Q: The target is a bacterial TfoX/Sxy family protein: MTTSSFVEFILDQLDGLPDVVSKRMFGGHGLYAGGVFIGIFADGLLYLKTDTTTRQPYIEAGMGPFQFQEKTLKNYYQVPVDVLEDTDTLKSWAQQSIKVAQAG

The starting antibody Fv, numbered sequentially along each chain, is: VH: QVQLVQSGAEVKKPGASVKVSCKAFGYTLTNDLIHWVRQAPGQGLEWVGWINIKVGYTRYAQKFQGRVTMTRDTSISTAYMELSRLRSDDTAVYYCARRNLTAYRYPKFYWGQGTMVTVSS VL: DIQMTQSPSSVSASVGDRVTIACQASQSISKSLNWYQQRPGKAPQLLIYKASNLESGVPSRFSGSGSGTDFTLTINSLQPEDFATYYCQQYRLGPLTFGGGTKLEIK

Structure prediction before any mutation:
Amino acid sequence: MTTSSFVEFILDQLDGLPDVVSKRMFGGHGLYAGGVFIGIFADGLLYLKTDTTTRQPYIEAGMGPFQFQEKTLKNYYQVPVDVLEDTDTLKSWAQQSIKVAQAG
Amino acid sequence: QVQLVQSGAEVKKPGASVKVSCKAFGYTLTNDLIHWVRQAPGQGLEWVGWINIKVGYTRYAQKFQGRVTMTRDTSISTAYMELSRLRSDDTAVYYCARRNLTAYRYPKFYWGQGTMVTVSS
Amino acid sequence: DIQMTQSPSSVSASVGDRVTIACQASQSISKSLNWYQQRPGKAPQLLIYKASNLESGVPSRFSGSGSGTDFTLTINSLQPEDFATYYCQQYRLGPLTFGGGTKLEIK
Repeated sequence: MTTSSFVEFILDQLDGLPDVVSKRMFGGHGLYAGGVFIGIFADGLLYLKTDTTTRQPYIEAGMGPFQFQEKTLKNYYQVPVDVLEDTDTLKSWAQQSIKVAQAG
Repeated sequence: QVQLVQSGAEVKKPGASVKVSCKAFGYTLTNDLIHWVRQAPGQGLEWVGWINIKVGYTRYAQKFQGRVTMTRDTSISTAYMELSRLRSDDTAVYYCARRNLTAYRYPKFYWGQGTMVTVSS
Repeated sequence: DIQMTQSPSSVSASVGDRVTIACQASQSISKSLNWYQQRPGKAPQLLIYKASNLESGVPSRFSGSGSGTDFTLTINSLQPEDFATYYCQQYRLGPLTFGGGTKLEIK
């Protein structure tokens, strides 16, 4: 699947959330919802913004934080493919990311 | 073709430690999860834990917490499982199983051939 | 942790028979379920992934179905090489968990 096709797939999966858009950024795309930055598309993967209260399910699935050239964005965790394919769960996780982004 | 090759059989005494290796051939371990699963003679499959190869994070089953350590050396595409304070009921075949974490890849598990660990006095 | 209940624990059947093996998860795992075949002395080998997809090289007499909590593996027209132990395995949440196994024996 191409990067453009993957981003379109995720945007379709998130249909119904407020103002979901992607914007090109260095090395990938940013995911925005309701005007706030909630995620990163990189290397065919999606990472969503987390905090200590929302991160555990990502960790339990064996996922790790986004890394770019030896730097780690500790608040953005990879979304497992099982969740990407489960629209309800993906929307729930994205809603949590919106709340986390709005609080910070 | 991915192939996981594990270290050879081990015979240990109670109280000792064992370290099993799992080396990938045919590709480099990168964004992968390596699970360790064991099977006692005549028994089913029991999950021991996983290591995320990219970031080095681990998670262990409760019954192994404090006795197991999983590590990796990405430069040689190898994962390790070390189990300490061995007892006779740790006798089992220990398998590594790889899952690639890249998006849109279906969640296949590629298994190593297994390593027999025998714990006897 | 998600508990996987597999039944029957053993089944005795003849070449040519149809066998169905069931697996139930303690909570929904959607389609995040694999089926494995294990011969004595060998590592488990993948048969079915994501509940219903046949692994490359696996004969079409094997099929899987189900979603949520209830899953089945069906073997049509058993062959001599099919007498082995079968395991279901979930990979949706937390640690991997396995069914207790089904030993398929020749009658």

A: All structures and binding effects here are computed predictions, not measurements.

Q: What happens with light-chain K to L at position 50 and R to Y at position 92?

A: Predicted binding is about the same, so the starting design remains the incumbent. Light-chain K50 and R92 form salt bridges with target E85 and D86, and R92 hydrogen-bonds to target T89. In the mutant, L50 has no steady contact and Y92 only grazes T89. Elsewhere, heavy-chain R59 gains a salt bridge to target E60 and light-chain L93 settles against target W93, which may offset the losses.

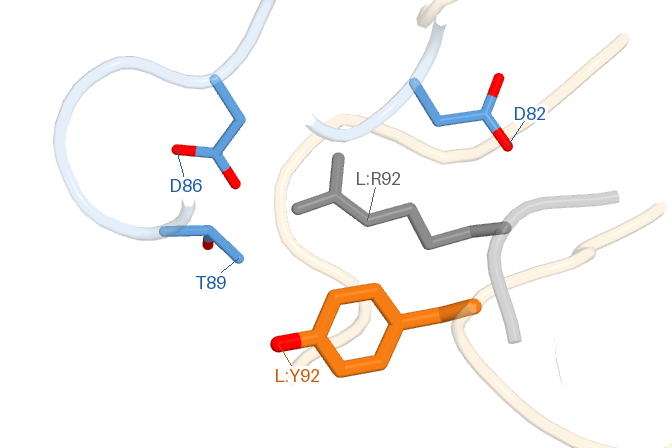
Light-chain R to Y at position 92 is shown with target D82, D86 and T89, with the old side chain gray, the new one orange and target residues blue. Throughout, dashed lines are the polar contacts of just the one model drawn; the text follows the consensus of the predictions, so the two can differ.

Q: And light-chain Y to N at position 91?

A: This mutant is a better predicted binder and becomes the incumbent. Light-chain Y91 rests against target D82, whereas N91 hardly reaches it. Reduced contact does not itself explain the gain, though a small polar amide may suit the space beside a carboxylate better than a bulky ring.

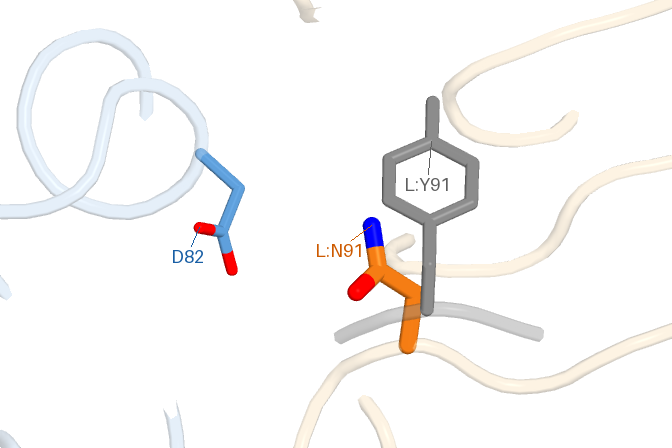
Light-chain Y to N at position 91 is shown with target D82.

Q: What about light-chain L to R at position 93?

A: It is predicted to bind far more weakly, and the incumbent stays. Light-chain L93 has no steady target contact to lose, and the mutant cannot be placed reliably on the target, so the contacts leave the drop unexplained.

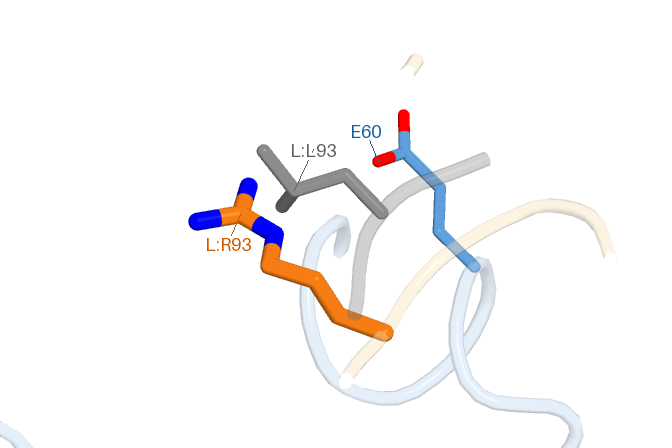
Light-chain L to R at position 93 is shown with target E60.

Q: Suppose heavy-chain Y to N at position 57 accompanies light-chain L to R at position 93?

A: The pair is predicted to destabilize the complex greatly and is not kept. Heavy-chain Y57 lies against target P65 in the incumbent, while the mutant's binding geometry is uncertain. The light-chain replacement already causes a large drop alone, so the part played by N57 cannot be separated here.

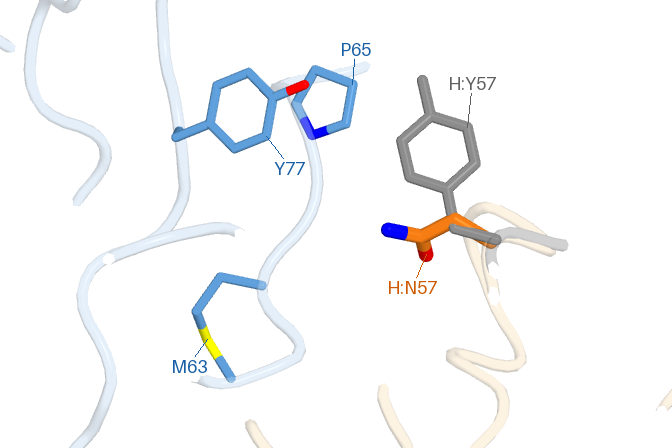
Heavy-chain Y to N at position 57 appears with target M63, P65 and Y77.

Q: How does heavy-chain Y to H at position 106 fare with light-chain L to R at position 93?

A: This is a far poorer predicted binder than the incumbent. Heavy-chain Y106 lightly touches target V81 and D82, but no dependable model shows where histidine would sit. With light-chain R93 also present, the loss cannot be assigned to histidine.

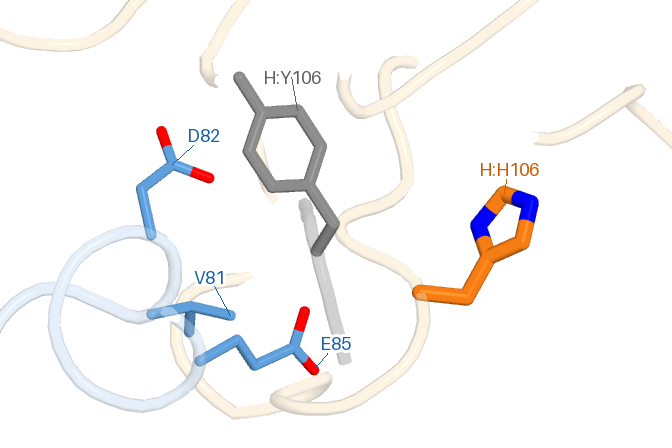
Heavy-chain Y to H at position 106 appears with target V81, D82 and E85.

Q: What of heavy-chain Y to N at position 57 and Y to F at position 104, plus light-chain L to R at position 93?

A: Much weaker binding is predicted, and none of these is retained. In the incumbent, heavy-chain Y57 meets target P65, and heavy-chain Y104 meets target M1 and F6. Phenylalanine preserves the ring, but the mutant's placement is too uncertain to tell whether it preserves the packing.

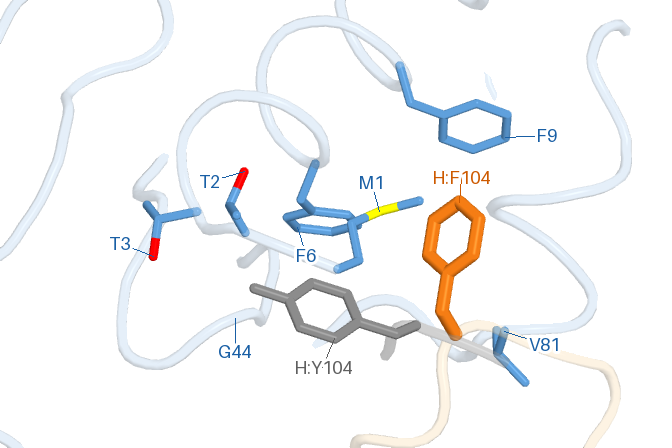
Heavy-chain Y to F at position 104 is drawn with target residues including M1, F6 and F9.

Q: What does heavy-chain Y to H at position 106 do alone?

A: It is predicted to destabilize the complex, so tyrosine stays. The light touch on target V81 and D82 disappears, as does the hydrogen bond from heavy-chain N31 to target Q78. Histidine may be too short to reach the surface that tyrosine does.

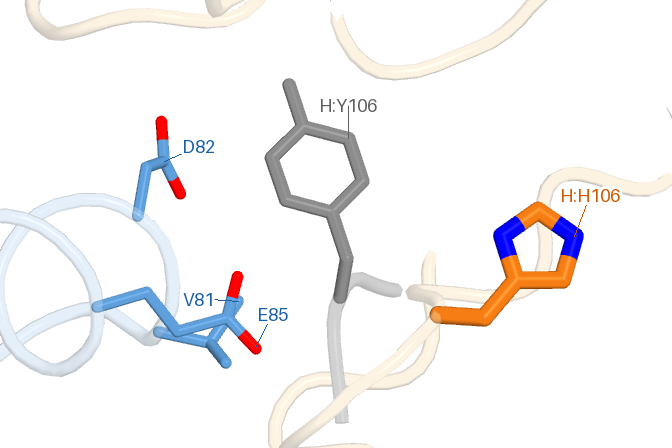
Heavy-chain Y to H at position 106 is drawn with target V81, D82 and E85.

Q: How about heavy-chain A to G at position 103 and Y to F at position 104, with light-chain L to R at position 93?

A: The mutant is a poorer predicted binder and is set aside. Heavy-chain A103 nestles against target F6 and L45, while glycine, lacking the methyl group, only brushes L45. Heavy-chain F104 keeps target M1 and F6 and adds F9, V81, L84 and E85. Light-chain R93, like the leucine before it, makes no steady contact. A modelled complex can therefore accommodate R93, but even with the broader packing this combination falls short.

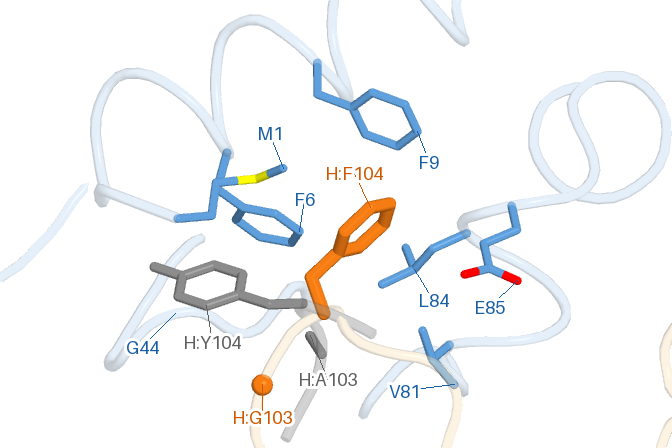
Heavy-chain A to G at position 103 and Y to F at position 104 appear with target residues including M1, F6, F9 and V81.

Q: And heavy-chain Y to N at position 57 by itself?

A: Predicted binding is far weaker, and the incumbent stands. The mutant has no trustworthy placement, but this time the replacement is isolated. Aromatic rings stack well on proline, so losing the ring of heavy-chain Y57 against target P65 is a plausible cause.

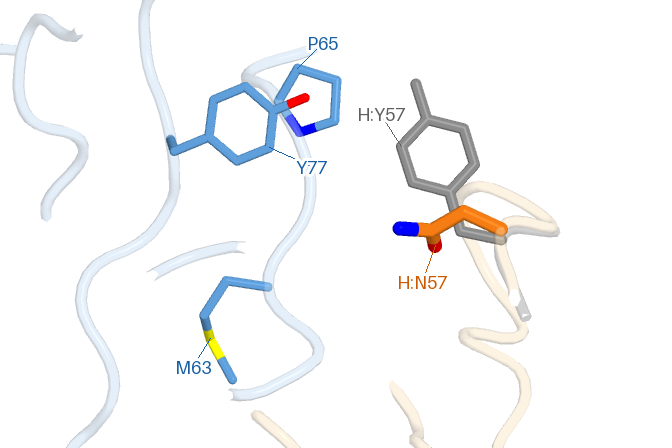
Heavy-chain Y to N at position 57 is shown with target M63, P65 and Y77.

Q: What follows from heavy-chain A to G at position 103, Y to P at position 104 and Y to F at position 106?

A: Together they are predicted to destabilize the complex severely and are dropped. The original residues cover target M1, F6 and L45 and skim V81 and D82; the new contacts cannot be modelled with confidence. Glycine loosens a backbone and proline constrains it, so CDR-H3 may change shape, though no single replacement can be blamed.

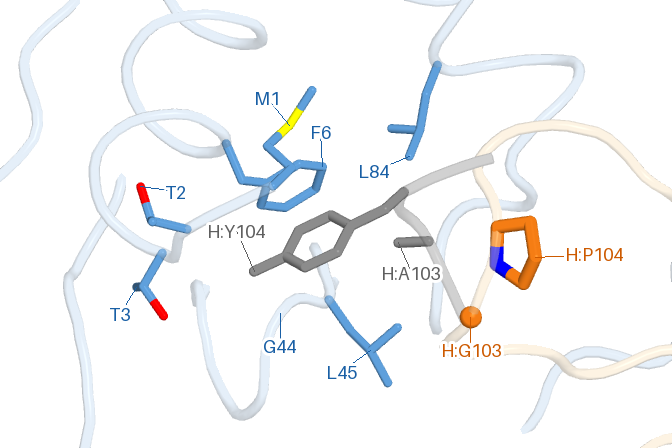
Heavy-chain A to G at position 103 and Y to P at position 104 are overlaid on the earlier design's pose, with target residues including M1, F6 and L45.

Q: What about heavy-chain L to Q at position 33, A to M at position 103 and P to W at position 107?

A: This mutant is predicted to bind more tightly and becomes the incumbent. Heavy-chain Q33 trades packing against target G62 for a hydrogen bond to the backbone of target A61. Heavy-chain M103 keeps target F6, leaves L45 and reaches F9, V81 and E85. Heavy-chain W107 extends the proline's contact with target V81 to D82 and E85.

Heavy-chain Y106 also gains a hydrogen bond to target D82, while heavy-chain N31, R99 and Y104 lose their respective contacts with target Q78, D82 and F6. Fuller coverage of this partly hydrophobic helical surface may outweigh those losses, but the credit belongs to the combination.

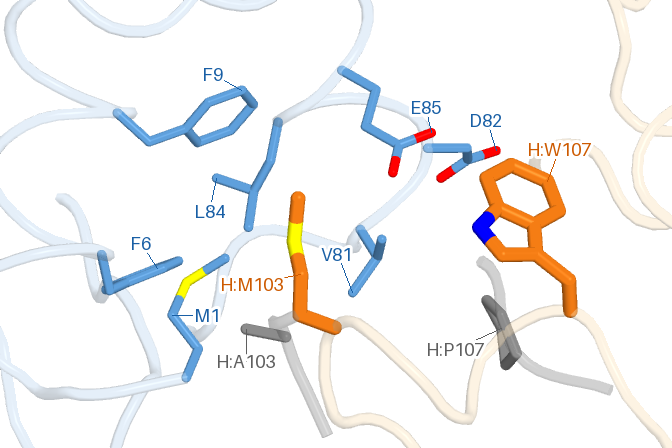
Heavy-chain A to M at position 103 and P to W at position 107 appear with target residues including F6, F9, V81, D82 and E85.

Q: How do heavy-chain Y to L at position 106 and light-chain G to D at position 94 fare?

A: They give a much poorer predicted binder, so the incumbent holds. No reliable complex emerges. Leucine cannot supply the hydrogen bond that heavy-chain Y106 makes to target D82. Light-chain G94 grazes target E60 and A61, where aspartate might crowd the surface or be repelled by the glutamate. Either replacement could contribute.

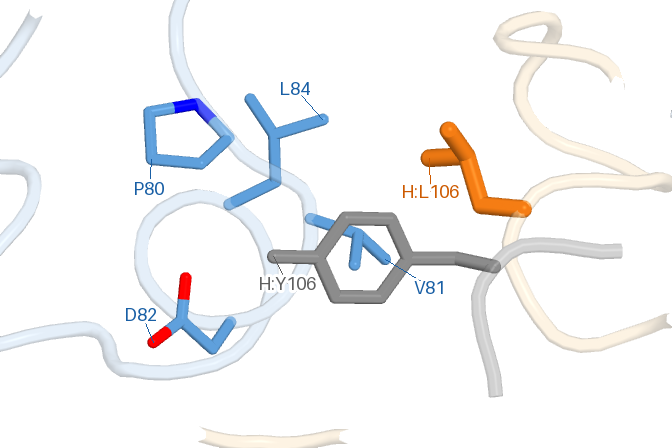
Heavy-chain Y to L at position 106 is shown with target P80, V81, D82 and L84.

Q: And heavy-chain Q to L at position 33 and Y to L at position 106, with light-chain L to R at position 93?

A: The set is predicted to bind far more weakly and is not carried forward. In the incumbent, heavy-chain Q33 and light-chain L93 contact target A61, and heavy-chain Y106 engages target V81 and D82. The mutant's arrangement is unresolved, so the individual effects remain unclear.

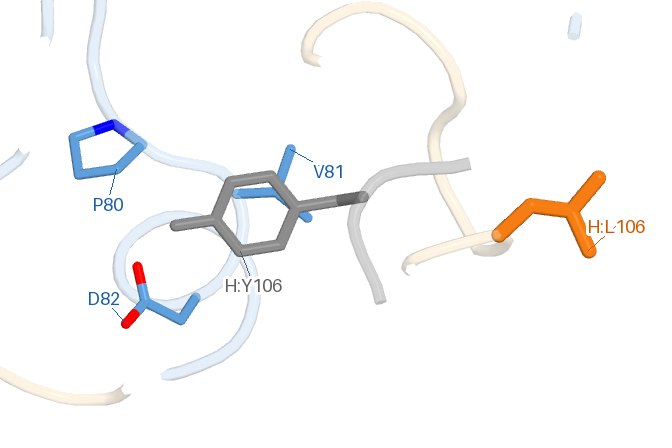
Heavy-chain Y to L at position 106 is overlaid on the earlier design's pose, with target P80, V81 and D82.

Q: What happens with heavy-chain V to I at position 55, Y to R at position 57 and Y to N at position 106?

A: A large destabilization of the complex is predicted, leaving the incumbent in place. Heavy-chain V55 sits against target G64 and P65, heavy-chain Y57 against P65, and heavy-chain Y106 against target V81 and D82. The new contacts are uncertain. Removing both rings is a likely cause, since replacing either tyrosine alone also weakens predicted binding.

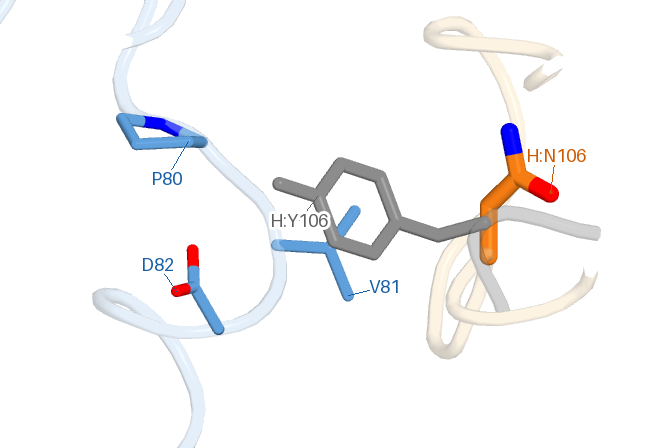
Heavy-chain Y to N at position 106 appears with target P80, V81 and D82.

Q: What about light-chain L to F at position 93?

A: Predicted binding is essentially unchanged, so leucine stays. Light-chain L93 leans on target A61, whereas F93 only skims target E60; heavy-chain V55 meanwhile gains contact with target Q67. The position seems to tolerate another hydrophobic side chain more readily than arginine.

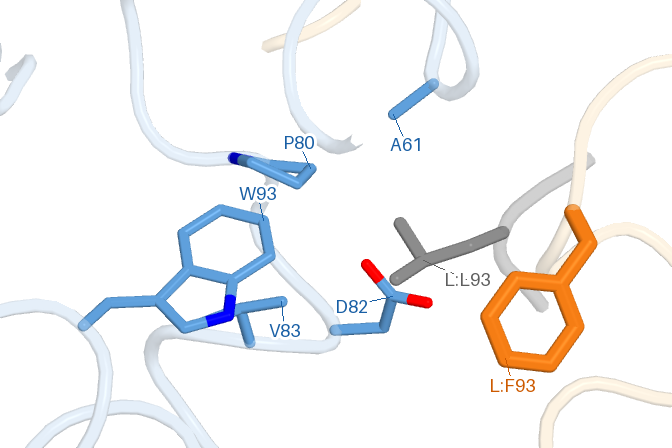
Light-chain L to F at position 93 is drawn with target A61, P80, D82, V83 and W93.

Q: And heavy-chain Q to L at position 33 with Y to F at position 104?

A: The pair is predicted to stabilize the complex, and this mutant becomes the incumbent. Restoring heavy-chain L33 exchanges the hydrogen bond to target A61 for packing against G62. Heavy-chain F104 meets target M1 as tyrosine does, suggesting that the hydroxyl is dispensable. Target D82 gains hydrogen bonds from light-chain S32 and the backbone of light-chain L93, which also packs against it. The gain may come from this adjusted fit, but neither replacement is isolated.

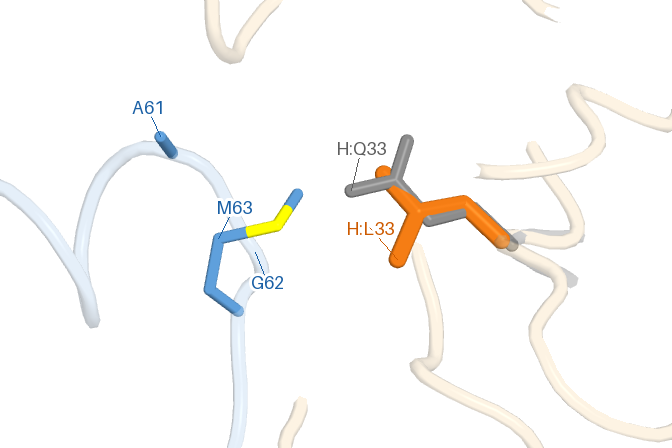
Heavy-chain Q to L at position 33 is shown with target A61, G62 and M63.

Q: Which design is best overall?

A: This incumbent, a far better predicted binder than the start. It carries light-chain Y to N at position 91, and heavy-chain A to M at position 103, Y to F at position 104 and P to W at position 107.

Its sequence is: VH: QVQLVQSGAEVKKPGASVKVSCKAFGYTLTNDLIHWVRQAPGQGLEWVGWINIKVGYTRYAQKFQGRVTMTRDTSISTAYMELSRLRSDDTAVYYCARRNLTMFRYWKFYWGQGTMVTVSS VL: DIQMTQSPSSVSASVGDRVTIACQASQSISKSLNWYQQRPGKAPQLLIYKASNLESGVPSRFSGSGSGTDFTLTINSLQPEDFATYYCQQNRLGPLTFGGGTKLEIK

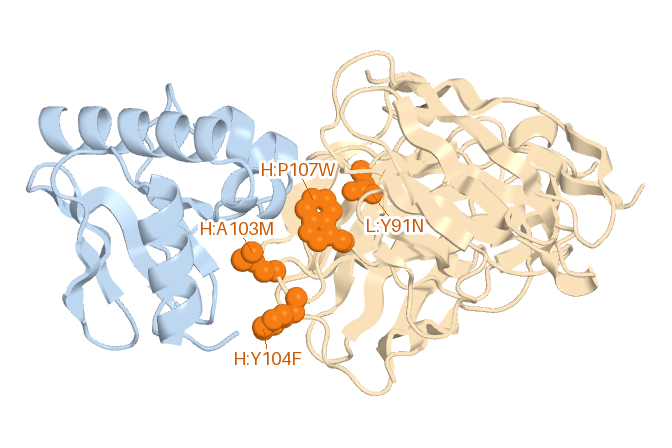
The whole final complex shows the target in pale blue and the binder in pale orange, with side chains that differ from the start as orange spheres.

Q: What does this target want from a binder?

A: The predictions favor hydrophobic cover for the target loop from G62 to P65, supplied by heavy-chain L33, W50, V55, L101 and notably the ring of Y57. Heavy-chain N52 adds a hydrogen bond to the target G62 backbone, while heavy-chain N31 and the L101 backbone bond to target Q78.

They also favor large, mostly nonpolar side chains at heavy-chain positions 103, 104 and 107, over target M1, F9 and V81, although that evidence comes from combined replacements. Target D82 is best served by hydrogen bonds from heavy-chain Y106, light-chain S32 and the light-chain L93 backbone, with a small polar residue at light-chain position 91. Light-chain K50 and R92 pair with target E85 and D86, but appear replaceable together.

The predictions argue against giving up tyrosine at heavy-chain positions 57 or 106, against arginine at light-chain position 93 and, less certainly, against glycine at heavy-chain position 103, proline at heavy-chain position 104 or aspartate at light-chain position 94.